Student: How does a binder cover a greasy patch while also accommodating the positive charges around it? That is the problem posed by this site on a Pseudomonas polymerase beta nucleotidyltransferase domain-containing protein.

The target sequence is MKKLDITIIKNAQRETAKLEFDRATSTLSIAFADGTQKTYSDIDIYVCFGLLRRDFNEVTFLCKGSKVNVYPSAMASQMSSGLVAYEVTMGEPDAKLVRIFDYEENNLTNDINEQIVYRNKWAESLQSH

The starting minibinder, 63 residues long, is QRVKLTYKPDYELNTVELKSGEKVDVFVDQNEDGTFEAAFFGKDFYYELTGMSLEEIEEMLNQ

Backbone model:
Amino acid sequence: MKKLDITIIKNAQRETAKLEFDRATSTLSIAFADGTQKTYSDIDIYVCFGLLRRDFNEVTFLCKGSKVNVYPSAMASQMSSGLVAYEVTMGEPDAKLVRIFDYEENNLTNDINEQIVYRNKWAESLQSH
Amino acid sequence: QRVKLTYKPDYELNTVELKSGEKVDVFVDQNEDGTFEAAFFGKDFYYELTGMSLEEIEEMLNQ
Repeated sequence: MKKLDITIIKNAQRETAKLEFDRATSTLSIAFADGTQKTYSDIDIYVCFGLLRRDFNEVTFLCKGSKVNVYPSAMASQMSSGLVAYEVTMGEPDAKLVRIFDYEENNLTNDINEQIVYRNKWAESLQSH
Repeated sequence: QRVKLTYKPDYELNTVELKSGEKVDVFVDQNEDGTFEAAFFGKDFYYELTGMSLEEIEEMLNQ
């Protein structure tokens, strides 16, 4: 079980939320400053984070894993439970591996489907034929 | 050029340069039994070492 803090925006104010996660069980828990707690289990921790963001859609999660252009490859999902994922740029074949809970404040979404769509468009942009 | 890996209570992502000159990202995490997993994300390959100490993984990288 690993623990770390992230920054969120809730009710137009920055606050700290506490994450706990376990790669072996693909489990993610969050505790908000007001004492609210939620736990998720799914195929990997990144999908758990997607479920979390969907459930708390009014909260902004200031994480690289929330960026529209970040998504784990199948190997990143398998080998890290999605704790690391690829940040892509449209038309650029080289992607950057990032830690999904690292701080980020730009280009965020709570909709994991938007991230999947972006990843697919990126892949199409590389095929040119 | 001595490869060193870091680990914290949470997982860690390291960037290392192999003897070939290729830079790879290495995801490092500790298993429940105290051994480590290291996943290598190369440009043309993926590789995983499990069930080792961090020092053993470092030694393999410095061969």

Tutor: Nonpolar groups generally gain from burial, whereas lysine and arginine need water or polar partners. Every effect on binding described here comes from a calculation on modelled structures, with nothing measured experimentally.

Student: What does D29W do, in the binder's second strand?

Tutor: Predicted affinity falls. Asp29 forms salt bridges with the target's Lys2 and Arg23, and the mutant has no reliable placement. A bulky, neutral ring is probably a poor substitute between those charges.

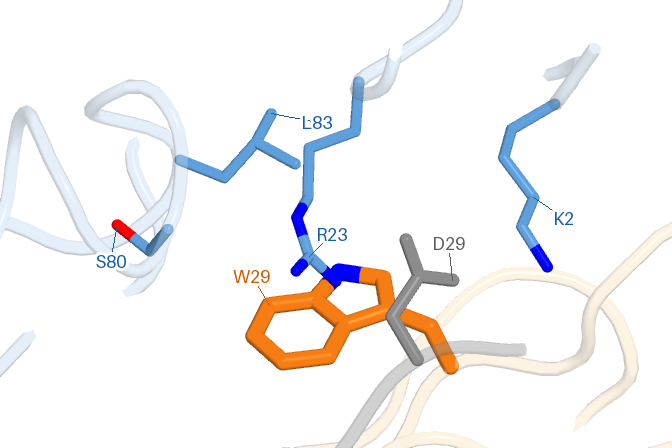
D29W near target Lys2 and Arg23, with the old side chain gray, the new one orange and target residues blue. The close-ups each come from a single predicted structure, whose polar contacts are dashed; the description keeps to bonds found in a majority of the models.

Student: And Y11F in a loop, with D25I in the second strand?

Tutor: The pair scores below the start. Tyr11 lies against target Phe21, Leu83 and Arg99 and hydrogen-bonds to the Leu83 backbone, while Asp25 touches target Leu97. Losing the hydroxyl may matter, but the mutant's binding geometry is uncertain and neither edit is isolated.

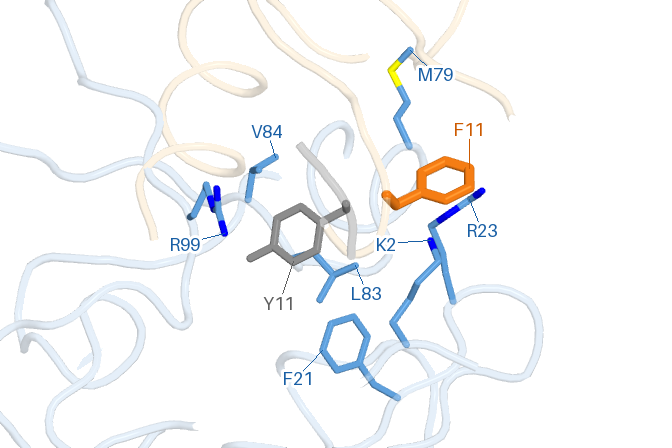
Y11F laid onto the earlier pose, near target Phe21, Leu83 and Arg99.

Student: What about reversing a first-strand charge with E12K?

Tutor: That is predicted to diminish binding. Glu12 pairs with target Arg99, which lysine would plausibly repel, though no dependable arrangement emerges to show it.

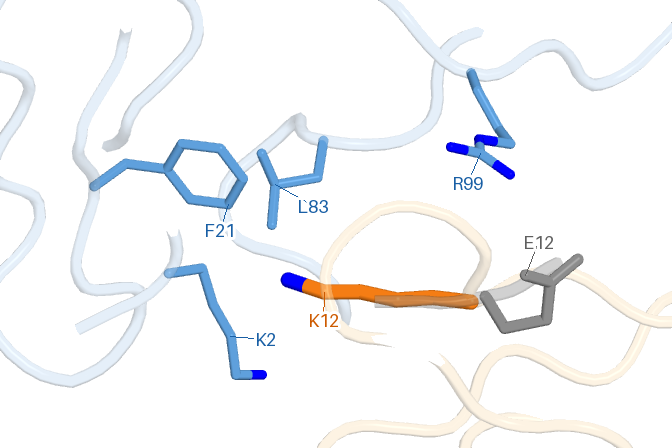
E12K laid onto the earlier pose, near target Lys2 and Arg99.

Student: How does F41V fare, in the third strand?

Tutor: It is computed to be unfavorable. Phe41 covers target Ala76, Met79, Val84 and Leu97. Short, branched valine may fit that surface poorly, but the mutant cannot be placed with confidence.

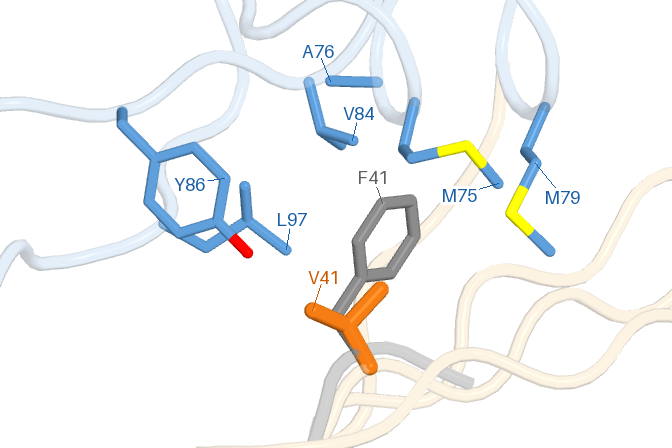
F41V laid onto the earlier pose, near target Ala76, Met79, Val84 and Leu97.

Student: And F41Q?

Tutor: Predicted affinity is about unchanged, so the start remains the best design so far. Gln41 trades the ring's contacts for target Met75, and binder Phe27 picks up target Met79 as binder Glu48 loses it. This rearrangement may compensate, so losing the ring cannot alone explain the valine result.

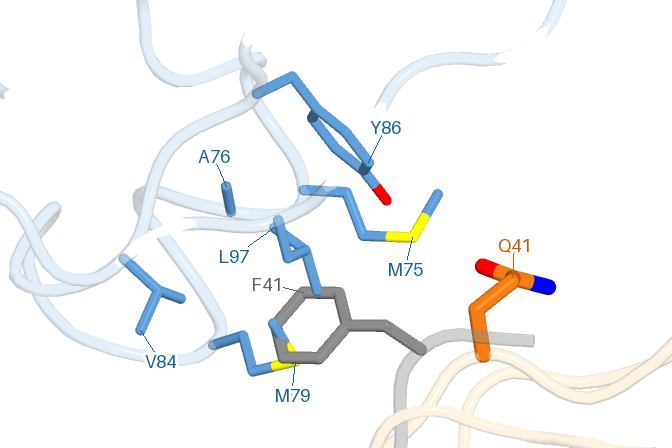
F41Q near target Met75, Ala76 and Met79.

Student: What happens with E37D and Y47M, in the third and fourth strands?

Tutor: Predicted affinity rises sharply, and both edits carry forward. Asp37, like the glutamate, rests against target Arg23 and forms a salt bridge with it. Binder residue 47 only grazes target Met79 before and after. These contacts neither explain the gain nor assign the credit.

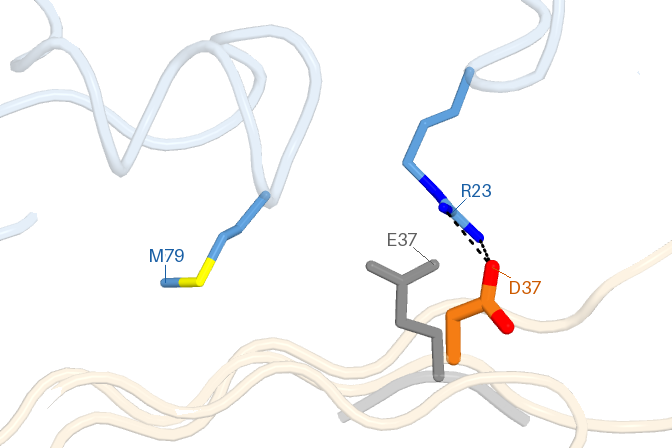
E37D near target Arg23 and Met79.

Student: What does L13V do, in the first strand?

Tutor: It scores below the best design so far. Leu13 reaches target Val84, Leu97, Val98 and Arg99, whereas valine keeps only Val84, apparently being too short. Binder Lys8 also comes near target Arg99, which may add repulsion.

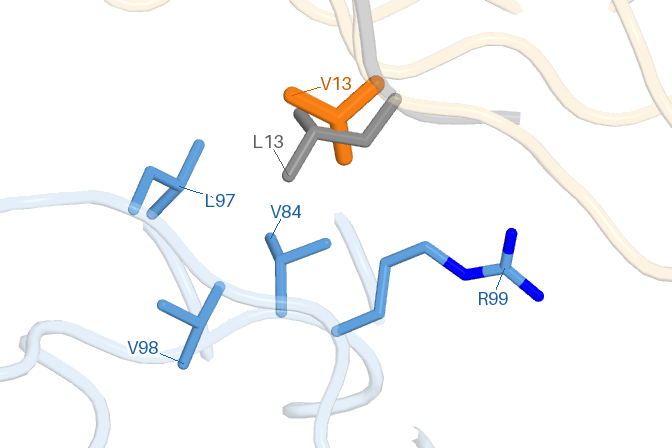
L13V near target Val84, Leu97, Val98 and Arg99.

Student: And Y11E, back in the loop?

Tutor: Predicted affinity falls. Glutamate merely brushes target Arg99, giving up tyrosine's packing and its hydrogen bond to target Leu83. Binder Asp10 and Glu12 gain polar contacts, while Gln30 and Phe41 lose touch with target Lys2 and Val84, respectively. The gains seemingly cannot replace a well-seated tyrosine.

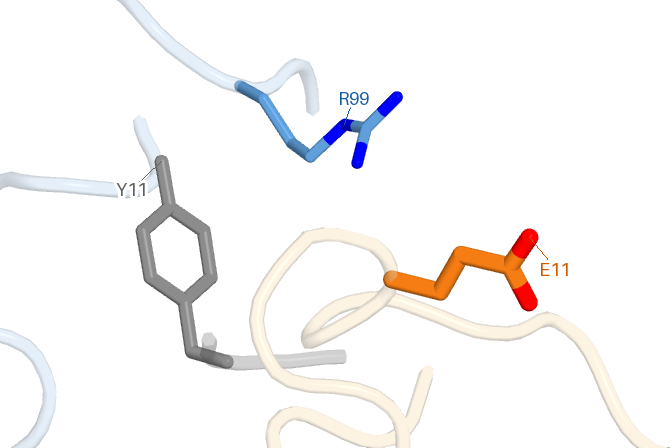
Y11E near target Arg99, with the old binder laid onto the new pose.

Student: How about Y46H, in the fourth strand?

Tutor: This edit is predicted to boost binding and is kept. Either ring lies against target Met75 and Met79. Elsewhere, binder Asp10 gains a salt bridge to target Lys2, Tyr11 touches target Phe101 and hydrogen-bonds to its backbone, and Phe27 leaves target Arg23. The benefit may therefore be indirect.

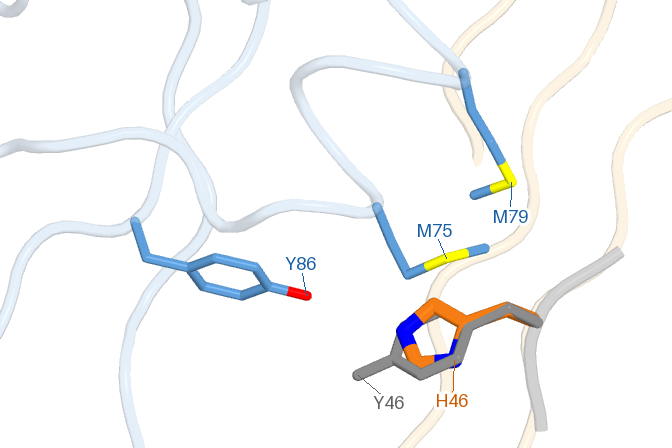
Y46H near target Met75, Met79 and Tyr86.

Student: What about D25L together with E48K, in the fourth strand?

Tutor: The mutant scores far below the best design so far. Asp25 touches target Leu97 and Glu48 touches target Met79, but no trustworthy complex is predicted with their replacements. Removing both acids and adding lysine might suit this positively edged site poorly, though this pair cannot separate the causes.

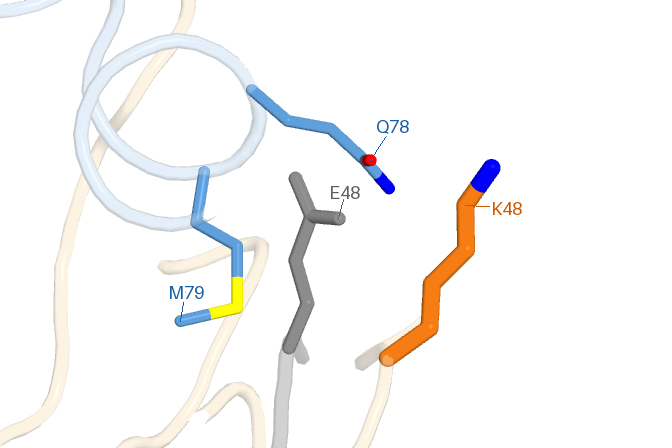
E48K laid onto the earlier pose, near target Gln78 and Met79.

Student: And D10P, in the loop?

Tutor: It is computed to be favorable and carries forward. Proline gives up the salt bridge to target Lys2, but makes a backbone hydrogen bond to it and nestles against Lys2, Leu4 and Phe21. Binder Tyr11 exchanges its Phe101 contacts and backbone bond to Arg99 for the bond to target Leu83. Binder Glu12 and Phe27 reconnect with target Arg99 and Arg23, respectively. Proline plausibly adds nonpolar contact while steadying the loop.

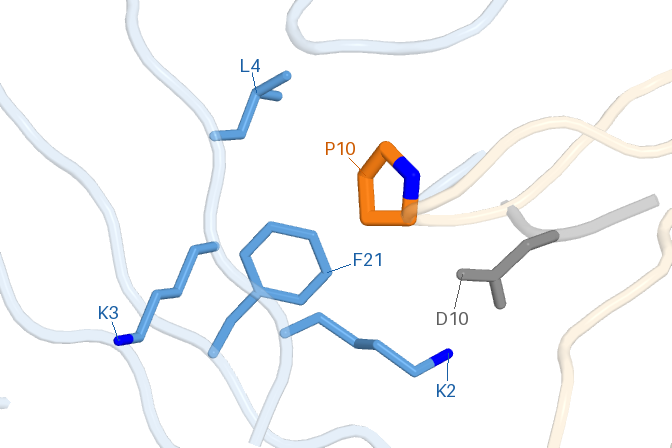
D10P near target Lys2, Leu4 and Phe21, with the old binder laid onto the new pose.

Student: What does E48K do alone?

Tutor: Predicted affinity holds about level, and Glu48 stays. Lysine still touches target Met79 but approaches the like-charged Arg23, to which binder Asn31 gains a hydrogen bond. This points to D25L, or the combination, in the earlier drop, although the background now includes Pro10.

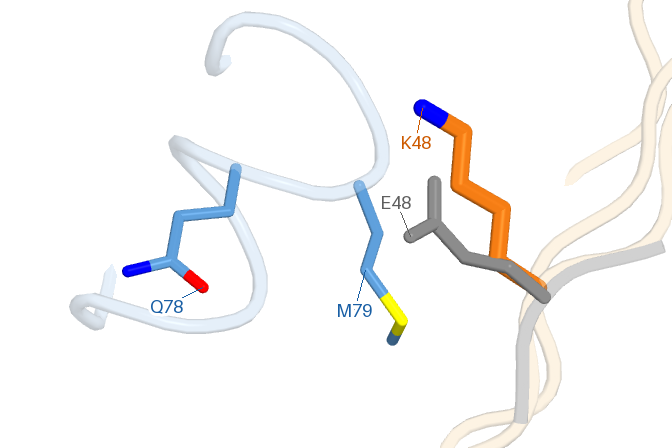
E48K near target Gln78 and Met79.

Student: How do Y11F and L13F fare together?

Tutor: Predicted affinity falls steeply. Phe11 keeps the ring's packing but cannot hydrogen-bond to the target's Leu83 backbone. Phe13 retains target Leu97 and Arg99 but loses Val84 and Val98, so a larger side chain need not cover more. Either edit, or both, could be responsible.

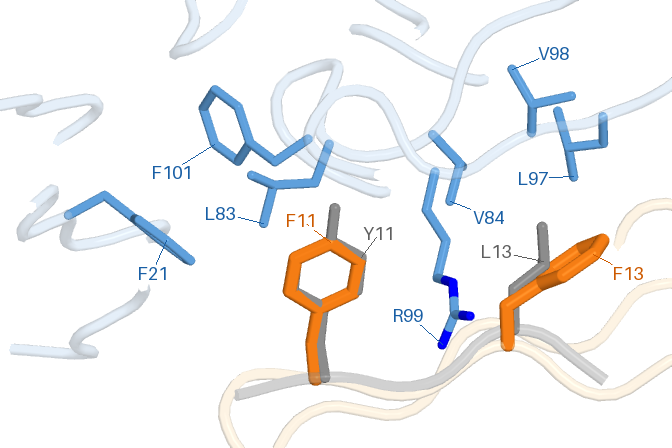
Y11F and L13F near target Phe21, Leu83, Val84, Leu97 and Arg99.

Student: And shortening an acid with E48D?

Tutor: It is computed to be roughly neutral and is not kept. Aspartate preserves the contact with target Met79, suggesting that length matters little here. Binder Glu12 also loses its salt bridge to target Arg99.

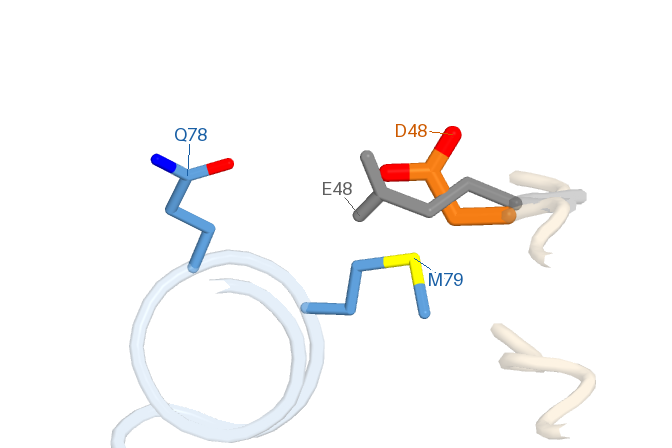
E48D near target Gln78 and Met79.

Student: What if E12Q removes that glutamate's charge?

Tutor: The mutant scores about the same, so Glu12 remains. Glutamine has no lasting target contact, which suggests the Arg99 salt bridge is dispensable here. The earlier lysine result may reflect adding a positive charge more than losing a negative one.

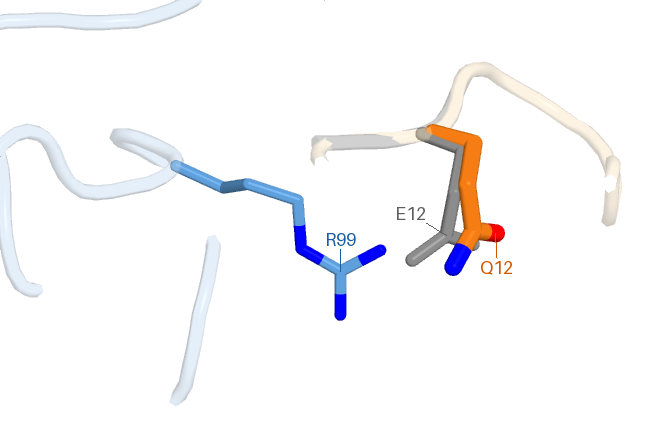
E12Q near target Arg99.

Student: What about D37E with F40V, both in the third strand?

Tutor: Predicted binding hardly changes, and neither is kept. Glu37 only skims target Arg23, losing aspartate's packing and salt bridge, while binder residue 40 stays at the fringe of target Met79. The contacts do not explain why that loss is tolerated.

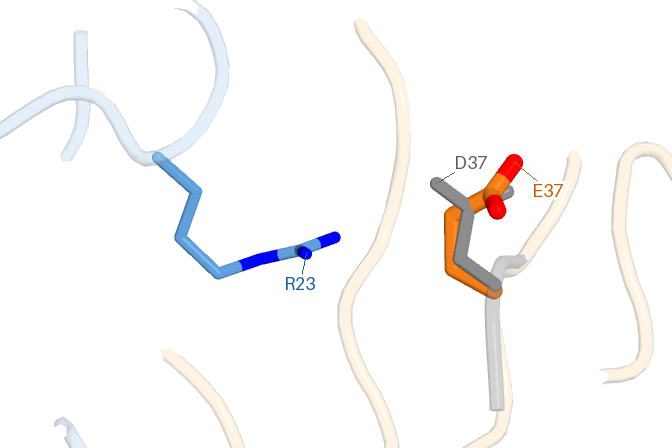
D37E near target Arg23.

Student: And D37E by itself?

Tutor: Alone, it is predicted to diminish binding. Glutamate keeps the salt bridge but no longer rests against target Arg23, while binder Tyr7 gains a hydrogen bond to target Lys2. The shorter acid seems to fit better, supporting a role for E37D in the earlier gain, though the preference disappears alongside F40V.

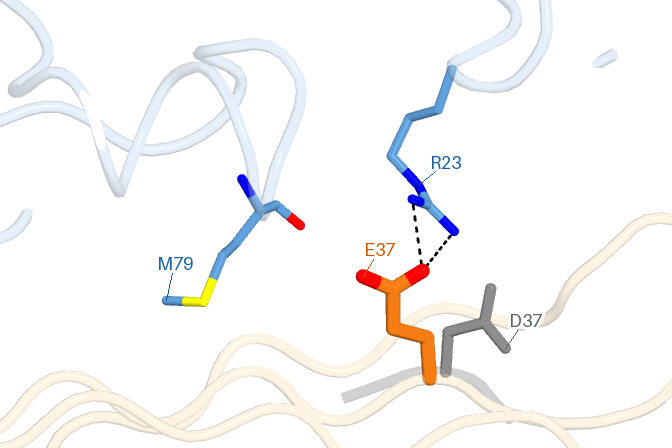
D37E near target Arg23 and Met79.

Student: How does H46T fare?

Tutor: It scores about level with the best design so far, so His46 stays. Threonine also touches target Met75 and Met79, suggesting that no ring is required. Binder Asn31 gains a hydrogen bond to target Arg23, and Phe41 loses target Met79.

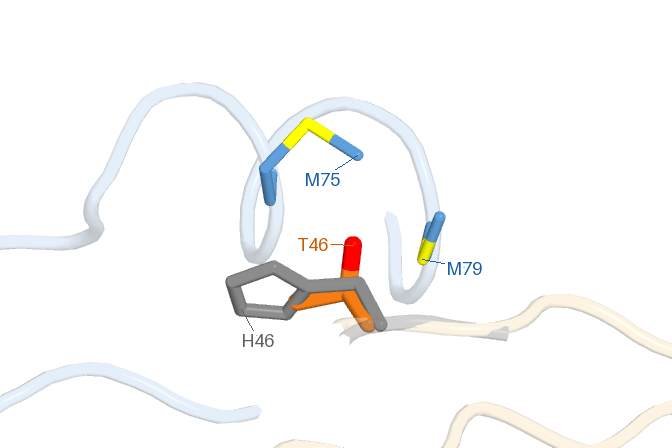
H46T near target Met75 and Met79.

Student: Which design is best overall?

Tutor: The one carrying D10P, E37D, Y46H and Y47M. Its predicted affinity is far above the start's, and its interface is modelled with confidence.

Its sequence is QRVKLTYKPPYELNTVELKSGEKVDVFVDQNEDGTFDAAFFGKDFHMELTGMSLEEIEEMLNQ

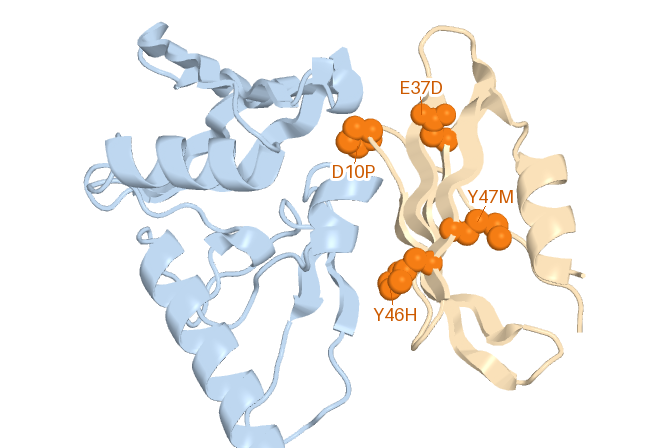
The final complex, with the target pale blue, the binder pale orange and side chains that differ from the start as orange spheres.

Student: So what does this target want from a binder?

Tutor: The predictions favor closely fitted nonpolar groups bordered by acids. That means proline at binder position 10 against target Leu4 and Phe21, tyrosine at 11 offering both a ring and a hydroxyl to target Leu83, and leucine at 13 spanning target Val84 and Leu97 through Arg99. They favor aspartate at 29, between target Lys2 and Arg23, and at 37, against Arg23.

Binder Phe27, Ala39 and Phe41 cover the patch around target Met79 and Val84, though only Phe41 is varied, tolerating glutamine but not valine. At 46, histidine is preferred to tyrosine, and threonine does about as well. Position 48 is permissive, and Met47's own contribution is unresolved.

The predictions argue against tryptophan at 29, lysine at 12, glutamate at 11 and valine at 13. Phenylalanine at 11 or 13 and greasy replacements for Asp25 also look risky, though that evidence comes only from paired edits.